Designing a minibinder against ribosomal silencing factor RsfS

The target is ribosomal silencing factor RsfS from a Myxococcales bacterium.

Target sequence: MTSPTAPTPDTTDAPNQAADDTARRTALQIVGAALDKKAVNAQIVDVRGKVDYCDYVVVMSGRSDRQVTAITKGIDRDLREKHGVRPLGVEGLAQARWVLMDFGDVIVHVFHDEVRGYYDLEALWMDAPRVPYDAAPAD

Starting binder: DDDEEFIEALEGLLEFLESVGGFTPEELRNLIESVIEKAEGINIPQSIIDELEALLNMAEKPDAVEPIRALLAFILRRQRRRRRRRRRQ

Folding the sequences together gives this model.
């Protein structure tokens, strides 16, 4: 039996829609926690079908190493306490210039503001769509 | 197998970054290039090769060793998870 004709031109028949919804929700929860710690310039990048290693990349900045640390720890605490989610790994926290948090299908980059453009890492995902989010911190 | 060869190459690069004797920037760039060449020869997805190219670009800047180590450790952890997923299928 052939699959029915796709109703939209950009629809992919993801074999695991529930996992896609979970990854998107996790990305939104991460941004919410980060905004509570005054993260700036946060973007959720939808990289499904564009890279082989995750579904979403979340990029944001802190204005100091102390703020980068606070953002990272705030994300870790909020996801653990409110959502039962822990990162699989965290790199870069000791220097707090560029922290990487691995949530599996969601990858988080917390940059010190001075570092974010220096290595031009975001060029890897320049053409990928962005996911909108509510910029007001939620309670 | 390609996953194991790639993981070993990444582990070798990580060990190099952590070596007590130090290294020159040229030595680091050459090793990253060799890992890229290995990846290109063994069916590693282009998006992962692009991340390795980002490491190479980072190596052209001063004080990049710790950021390179962090991203490399991250890539390696992720590749080990990818290997486990494929073995369980």
């Amino acid at each position: 039996m052939t699959s029915p004709t796709a109703p939209t031109p950009d629809t992919t028949d993801a074999p695991n829609q529930a996992a896609d919804d979970t990854a998107r929700r996790t990305a939104l929860q991460i941004v919410g926690a980060a905004l509570d710690k005054k993260a700036v310039n946060a973007q959720i990048v939808d990289v499904r079908g564009k890279v082989d290693y995750c579904d979403y990349v979340v990029v944001m900045s802190g204005r100091s190493d102390r703020q980068v640390t606070a953002i990272t720890k705030g994300i870790d605490r909020d996801l653990r306490e409110k959502h039962g989610v822990r990162p699989l790994g965290v790199e870069g926290l000791a220097q707090a210039r560029w922290v990487l948090m691995d949530f599996g299908d969601v990858i988080v980059h917390v940059f010190h503001d001075e570092v974010r453009g220096y290595y031009d890492l975001e060029a890897l995902w320049m053409d990928a769509p962005r996911v909108p989010y509510d910029a007001a911190p939620a309670d | 197998d390609d996953d194991e060869e790639f993981i070993e190459a990444l582990e070798g690069l990580l060990e190099f970054l952590e070596s007590v004797g130090g290294f020159t920037p040229e030595e680091l760039r050459n090793l990253i290039e060799s890992v890229i060449e290995k990846a290109e020869g063994i069916n590693i997805p282009q998006s992962i090769i692009d991340e390795l190219e980002a490491l190479l670009n980072m190596a052209e800047k001063p004080d990049a060793v710790e950021p390179i180590r962090a991203l490399l450790a991250f890539i390696l952890r992720r590749q080990r998870r990818r290997r486990r997923r494929r073995r369980r299928q």

Every structure and binding outcome described here is a computational prediction, not a measurement.

Binder F74, in helix 4, rests against target L100, D102 and I107. How does F74I compare with the starting design?

Result: It ranks far worse, so the start remains the incumbent. The binder shifts, and I74 meets target Y53, D102 and I107 but not L100. A shorter, branched side chain probably cannot fill the ring's place.

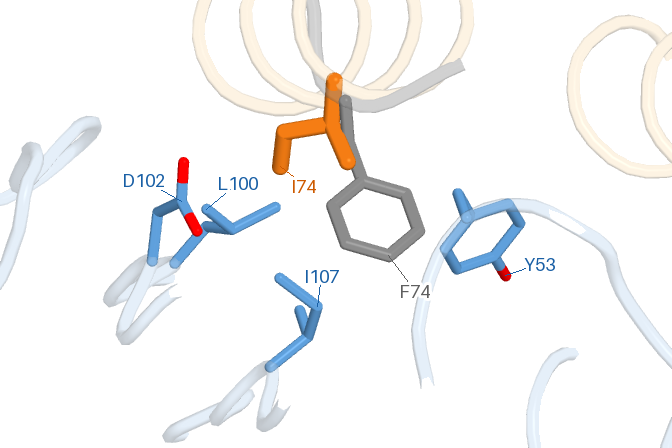
F74I with target Y53, L100, D102 and I107, the old binder overlaid on the new pose, with the old side chain gray, the new orange and target residues blue. In every panel, a dashed line is a polar contact in that particular model; a bond that most other predictions lack is treated as absent in the text.

Binder A64, in helix 4, only grazes target Y119. What does A64S do?

Result: The swap is predicted to be advantageous, and this design becomes the incumbent. S64 lies against target Y119 and hydrogen-bonds to it, suggesting that a small hydroxyl group suits this spot.

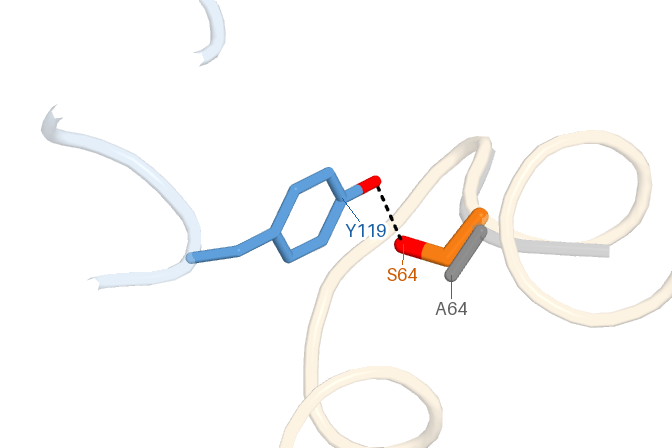
A64S beside target Y119.

Binder K61, in a loop, leans on target Y118 and Y119. How does K61F fare?

Result: It scores far below the incumbent. The binder cannot be placed reliably, so there are no new contacts to explain the drop.

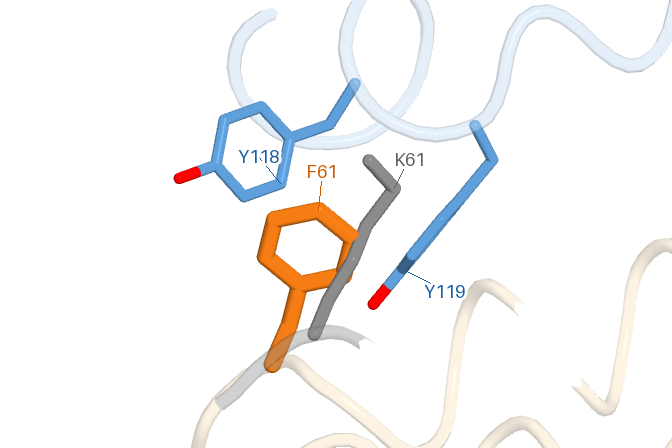
K61F with target Y118 and Y119.

Binder E51, in helix 3, touches target Y53, while binder K61 touches target Y118 and Y119. What follows from E51K+K61Q?

Result: The predicted effect is strongly negative, with no dependable model of the complex. Both swaps alter charge, but their effects cannot be separated.

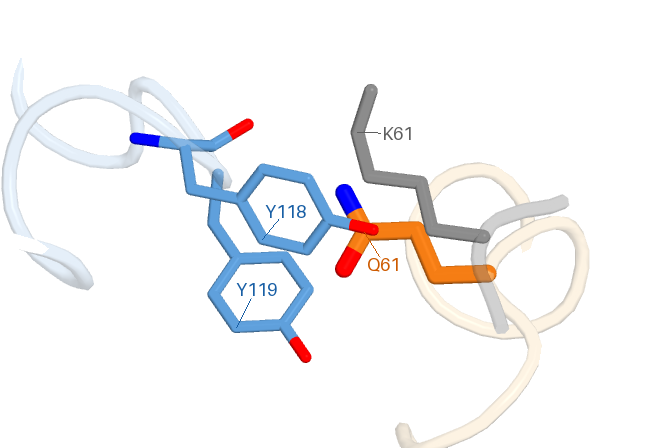
K61Q, overlaid on the earlier pose, with target Y118 and Y119.

Binder A73, in helix 4, sits against target E91, and binder K61 against target Y118 and Y119. What about K61F+A73H?

Result: The design ranks far worse, and its placement is uncertain. K61F does the same alone, so this reveals little about A73H.

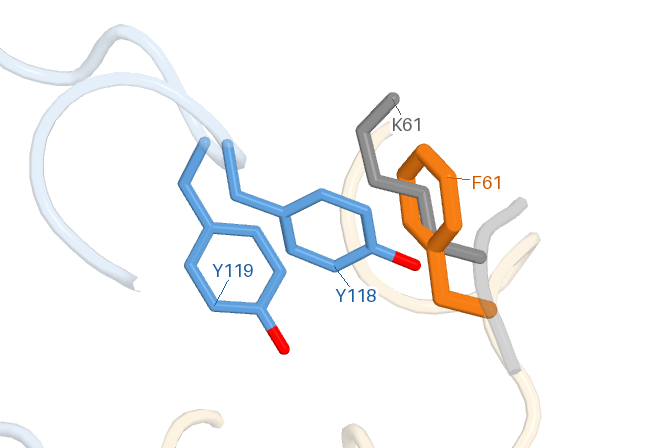
K61F from the paired swap, overlaid on the earlier pose, with target Y118 and Y119.

In binder helix 4, A70 brushes target E91, G92 and L100, and R78 lies against target Y53. How does A70G+R78S compare?

Result: It scores above the incumbent, and both swaps are kept. G70 only skims target E91, and S78 target Y53. Binder F74 now reaches target Y53, binder E51 hydrogen-bonds to that tyrosine, and binder R77 gains a salt bridge to target D102, although some contacts go, including binder S64's hydrogen bond. Smaller side chains may let their neighbours settle, but neither swap can be credited alone.

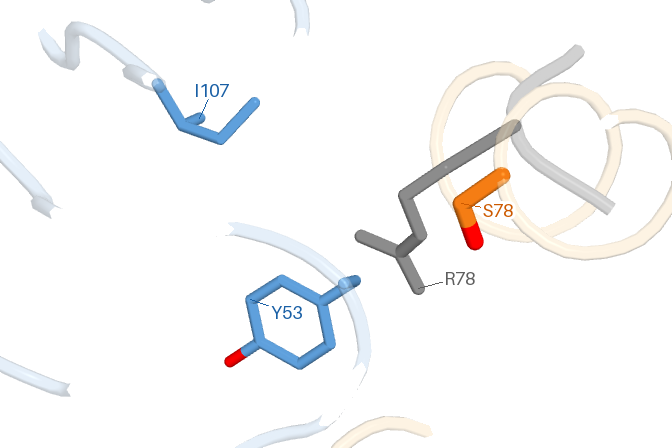
R78S with target Y53 and I107.

Binder E66, in helix 4, contacts target Q95. What happens with E66W?

Result: The swap is predicted to be very damaging. W66 touches target Q95, R97 and W98, so the broader contact does not explain the outcome. Losing a negative charge near target R97 is one possible cost.

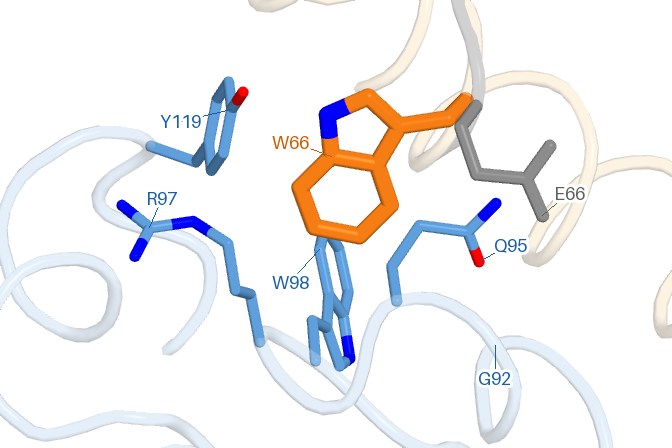
E66W with target G92, Q95, R97, W98 and Y119.

Binder F74 now nestles among target Y53, L100, D102 and I107. What is the effect of F74R?

Result: It is predicted to weaken binding greatly. R74 forms a salt bridge with target D102 and touches target Y53, G104 and I107, but the binder shifts. As with isoleucine, contact with target L100 disappears, suggesting that a charge pair cannot replace the ring's hydrophobic fit.

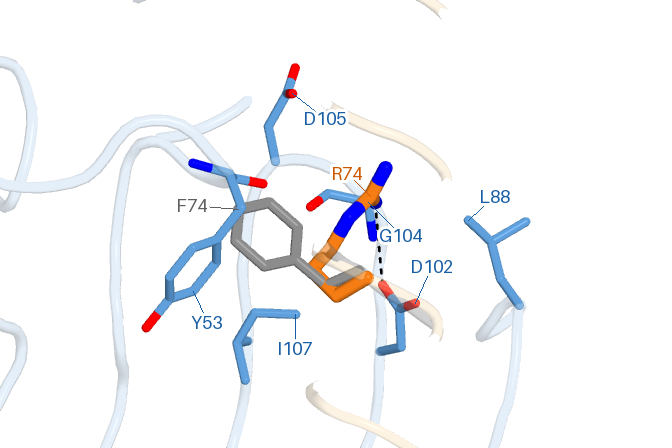
F74R with target Y53, D102, G104 and I107, the old binder overlaid on the new pose.

Binder D63, in a loop, has only faint contact with target Y119. Where does D63Q rank?

Result: It ranks far worse and yields no trustworthy placement. The contacts do not explain this, though aspartate often stabilizes the start of a helix and may do so for helix 4.

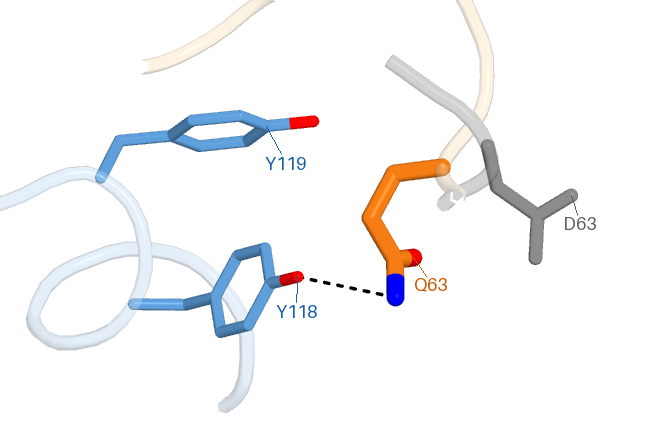
D63Q with target Y118 and Y119.

Binder S64 rests on target Y119. How does S64N fare?

Result: The predicted effect is sharply negative. N64 merely brushes target Y118 and Y119, while binder K61 trades its contact with target Y119 for a hydrogen bond to target Y118. The amide may be too bulky where alanine and serine fit.

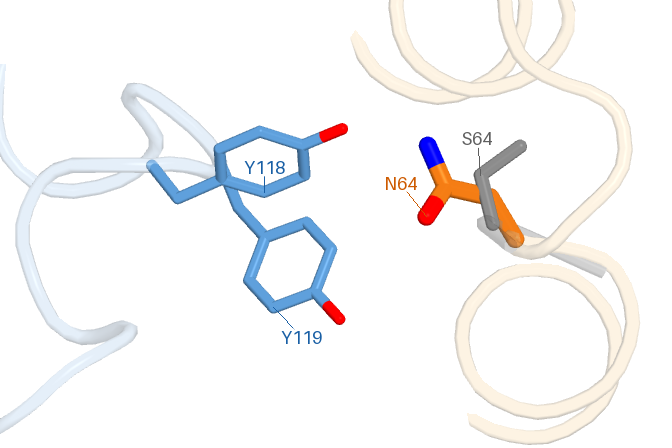
S64N with target Y118 and Y119.

Binder K61 still lies along target Y118 and Y119 in the incumbent. What does K61W do?

Result: This design scores far below the incumbent. W61 finds no lasting contact, and the interface rearranges. Together with K61F, this suggests that a rigid ring cannot stand in for lysine's flexible, charged chain beside the tyrosines.

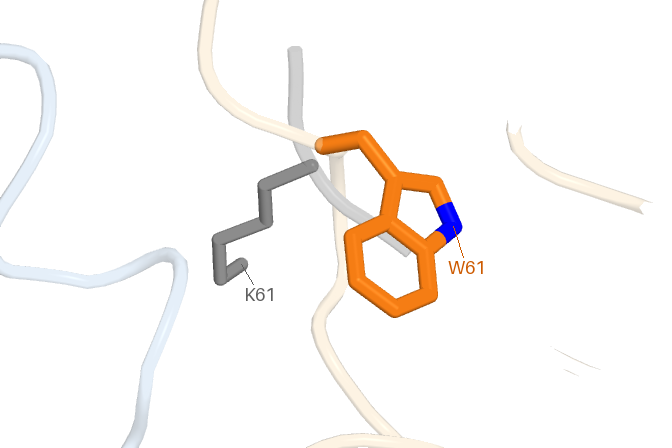
K61W, the old binder overlaid on the new pose, with no target residue near enough to draw.

Binder R88, at the end of helix 4, has no stable contact with the target. What comes of R88Q?

Result: The swap is predicted to be tolerated, ranking about level, and is not kept. Q88 also stays unengaged, which probably explains the indifference.

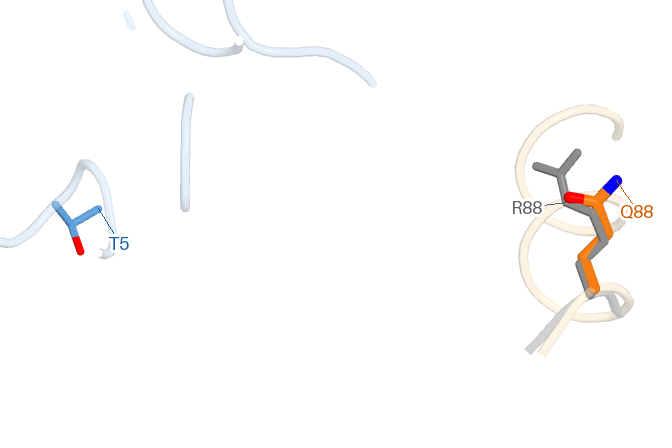
R88Q with target T5.

Binder R77, in helix 4, touches target L88 and forms salt bridges with target E91 and D102. How does R77Q compare?

Result: It is predicted to be severely damaging. Q77 hardly reaches target D102, both bridges vanish and the binder moves. This acidic patch appears to need a long, positively charged partner.

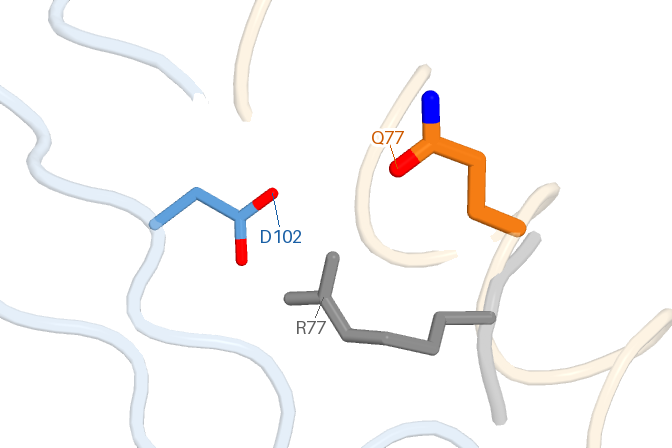
R77Q with target D102, the old binder overlaid on the new pose.

Binder Q79, in helix 4, lightly touches target D52. What happens with Q79L?

Result: The design ranks far worse. L79 holds no persistent contact, and binder A73 leaves target E91. Such modest changes do not readily explain so large a drop.

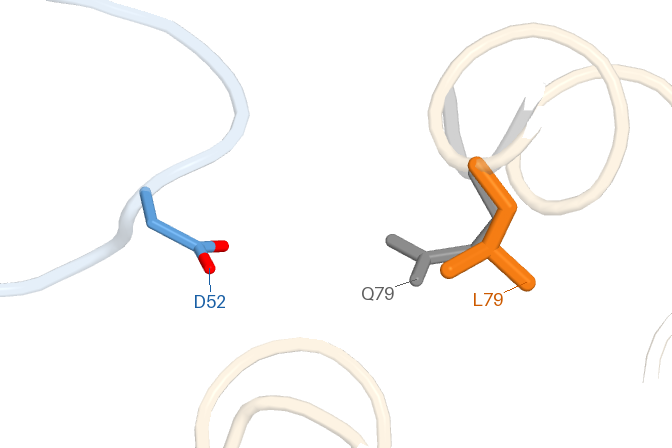
Q79L with target D52.

Binder A54, in helix 3, just reaches target L121 and L124. What is the effect of A54L?

Result: It is predicted to strengthen binding and joins the incumbent. L54 presses against target L121, so the longer nonpolar side chain probably fills space beside this hydrophobic part of the target helix.

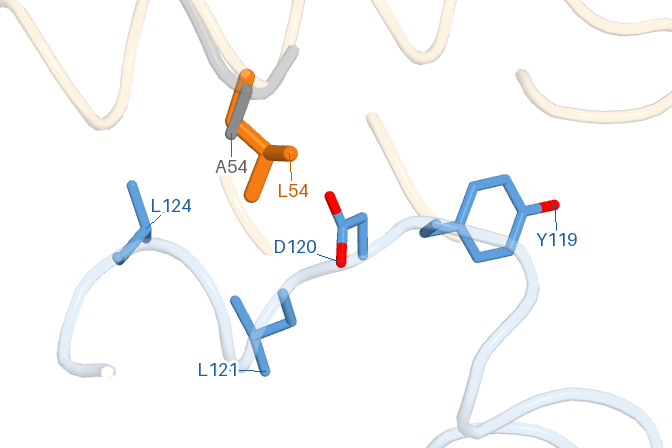
A54L with target Y119, D120, L121 and L124.

Binder N30, in helix 2, makes no consistent target contact. Where does N30A rank?

Result: It ranks about even with the incumbent, which stays. A30 likewise makes no regular contact, so the position probably matters little to the interface.

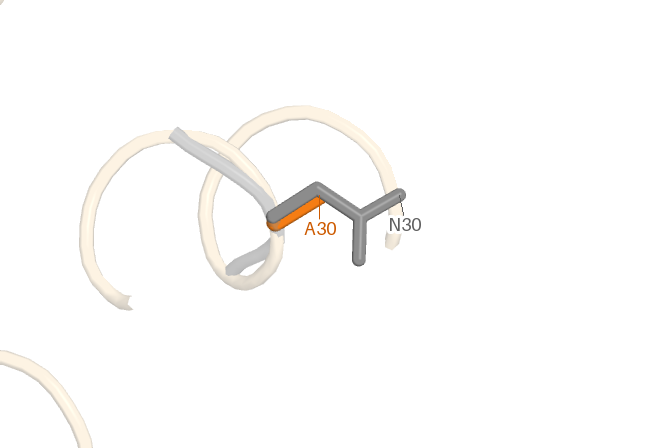
N30A, with no target residue near enough to draw.

Binder F6, in helix 1, has no sustained contact with the target. How does F6L fare?

Result: The predicted effect is roughly neutral, and the swap is not carried forward. L6 also stays off the target, and leucine may serve the binder's fold similarly.

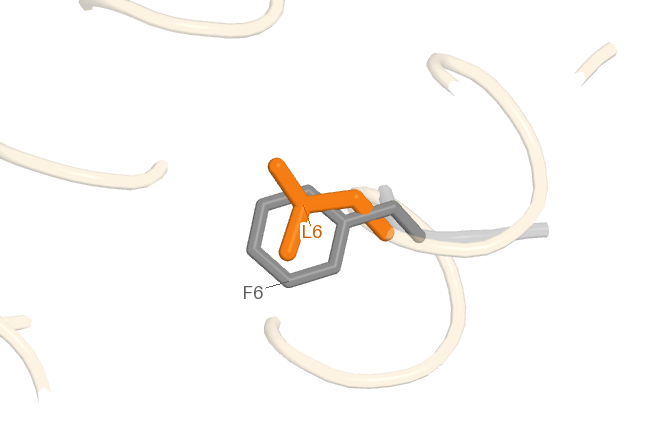
F6L, with no target residue within drawing range.

With binder L54 in place, binder F74 still contacts target Y53, L100, D102 and I107. What does F74R do in this setting?

Result: It again scores far below the incumbent. R74 pairs with target D102 but lacks the contact with target L100, and the binder shifts, with its P45 and S47 losing contacts to target D52 and V51. The phenyl ring seems to hold the binder in position.

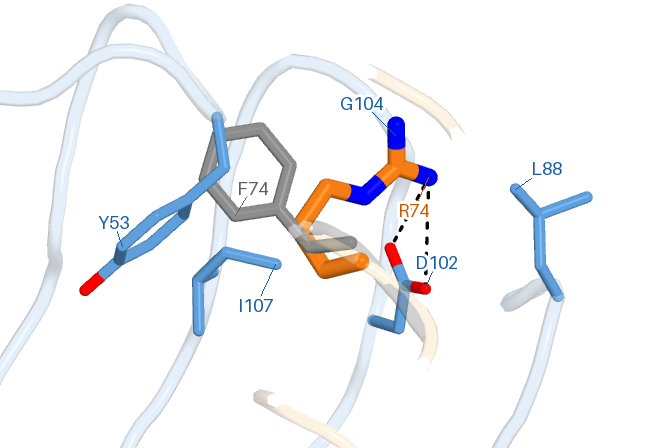
F74R with target Y53, L88, D102, G104 and I107, the old binder overlaid on the new pose.

The best design overall carries A54L+A64S+A70G+R78S. It ranks far better than the start, and its interface is predicted with confidence.

Final binder: DDDEEFIEALEGLLEFLESVGGFTPEELRNLIESVIEKAEGINIPQSIIDELELLLNMAEKPDSVEPIRGLLAFILRSQRRRRRRRRRQ

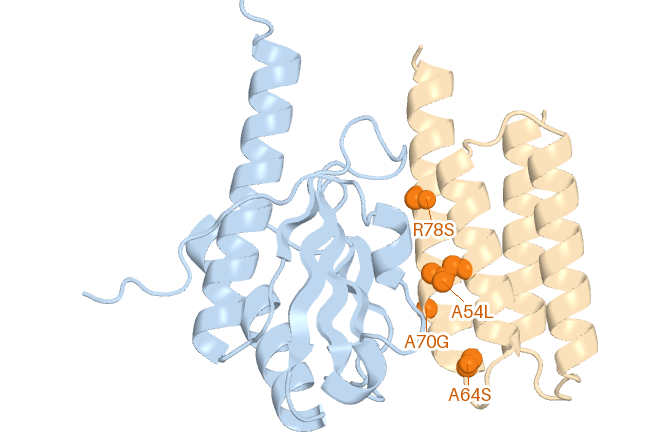
The final complex, with the target pale blue, the binder pale orange and the side chains changed from the start as orange spheres.

Against the target's strands, the predictions favor phenylalanine at binder position 74, covering target L100 and I107, and arginine at binder 77, bridging target E91 and D102. Beside target Y118 and Y119, they favor lysine at binder 61 and a small serine at binder 64. They also prefer leucine at binder 54 against target L121, and the small binder residues G70 and S78, tested only as a pair. Binder M58 and P67 cover target W98 and Y119, and binder S47 and E51 hydrogen-bond to target D52 and Y53 respectively, though no design isolates their contributions.

The predictions disfavor aromatic rings at binder 61, isoleucine or arginine at 74, asparagine at 64, tryptophan at 66 and glutamine at 77. They also favor keeping binder D63 and Q79 despite their slight contacts, whereas binder positions 6, 30 and 88 tolerate the swaps tried.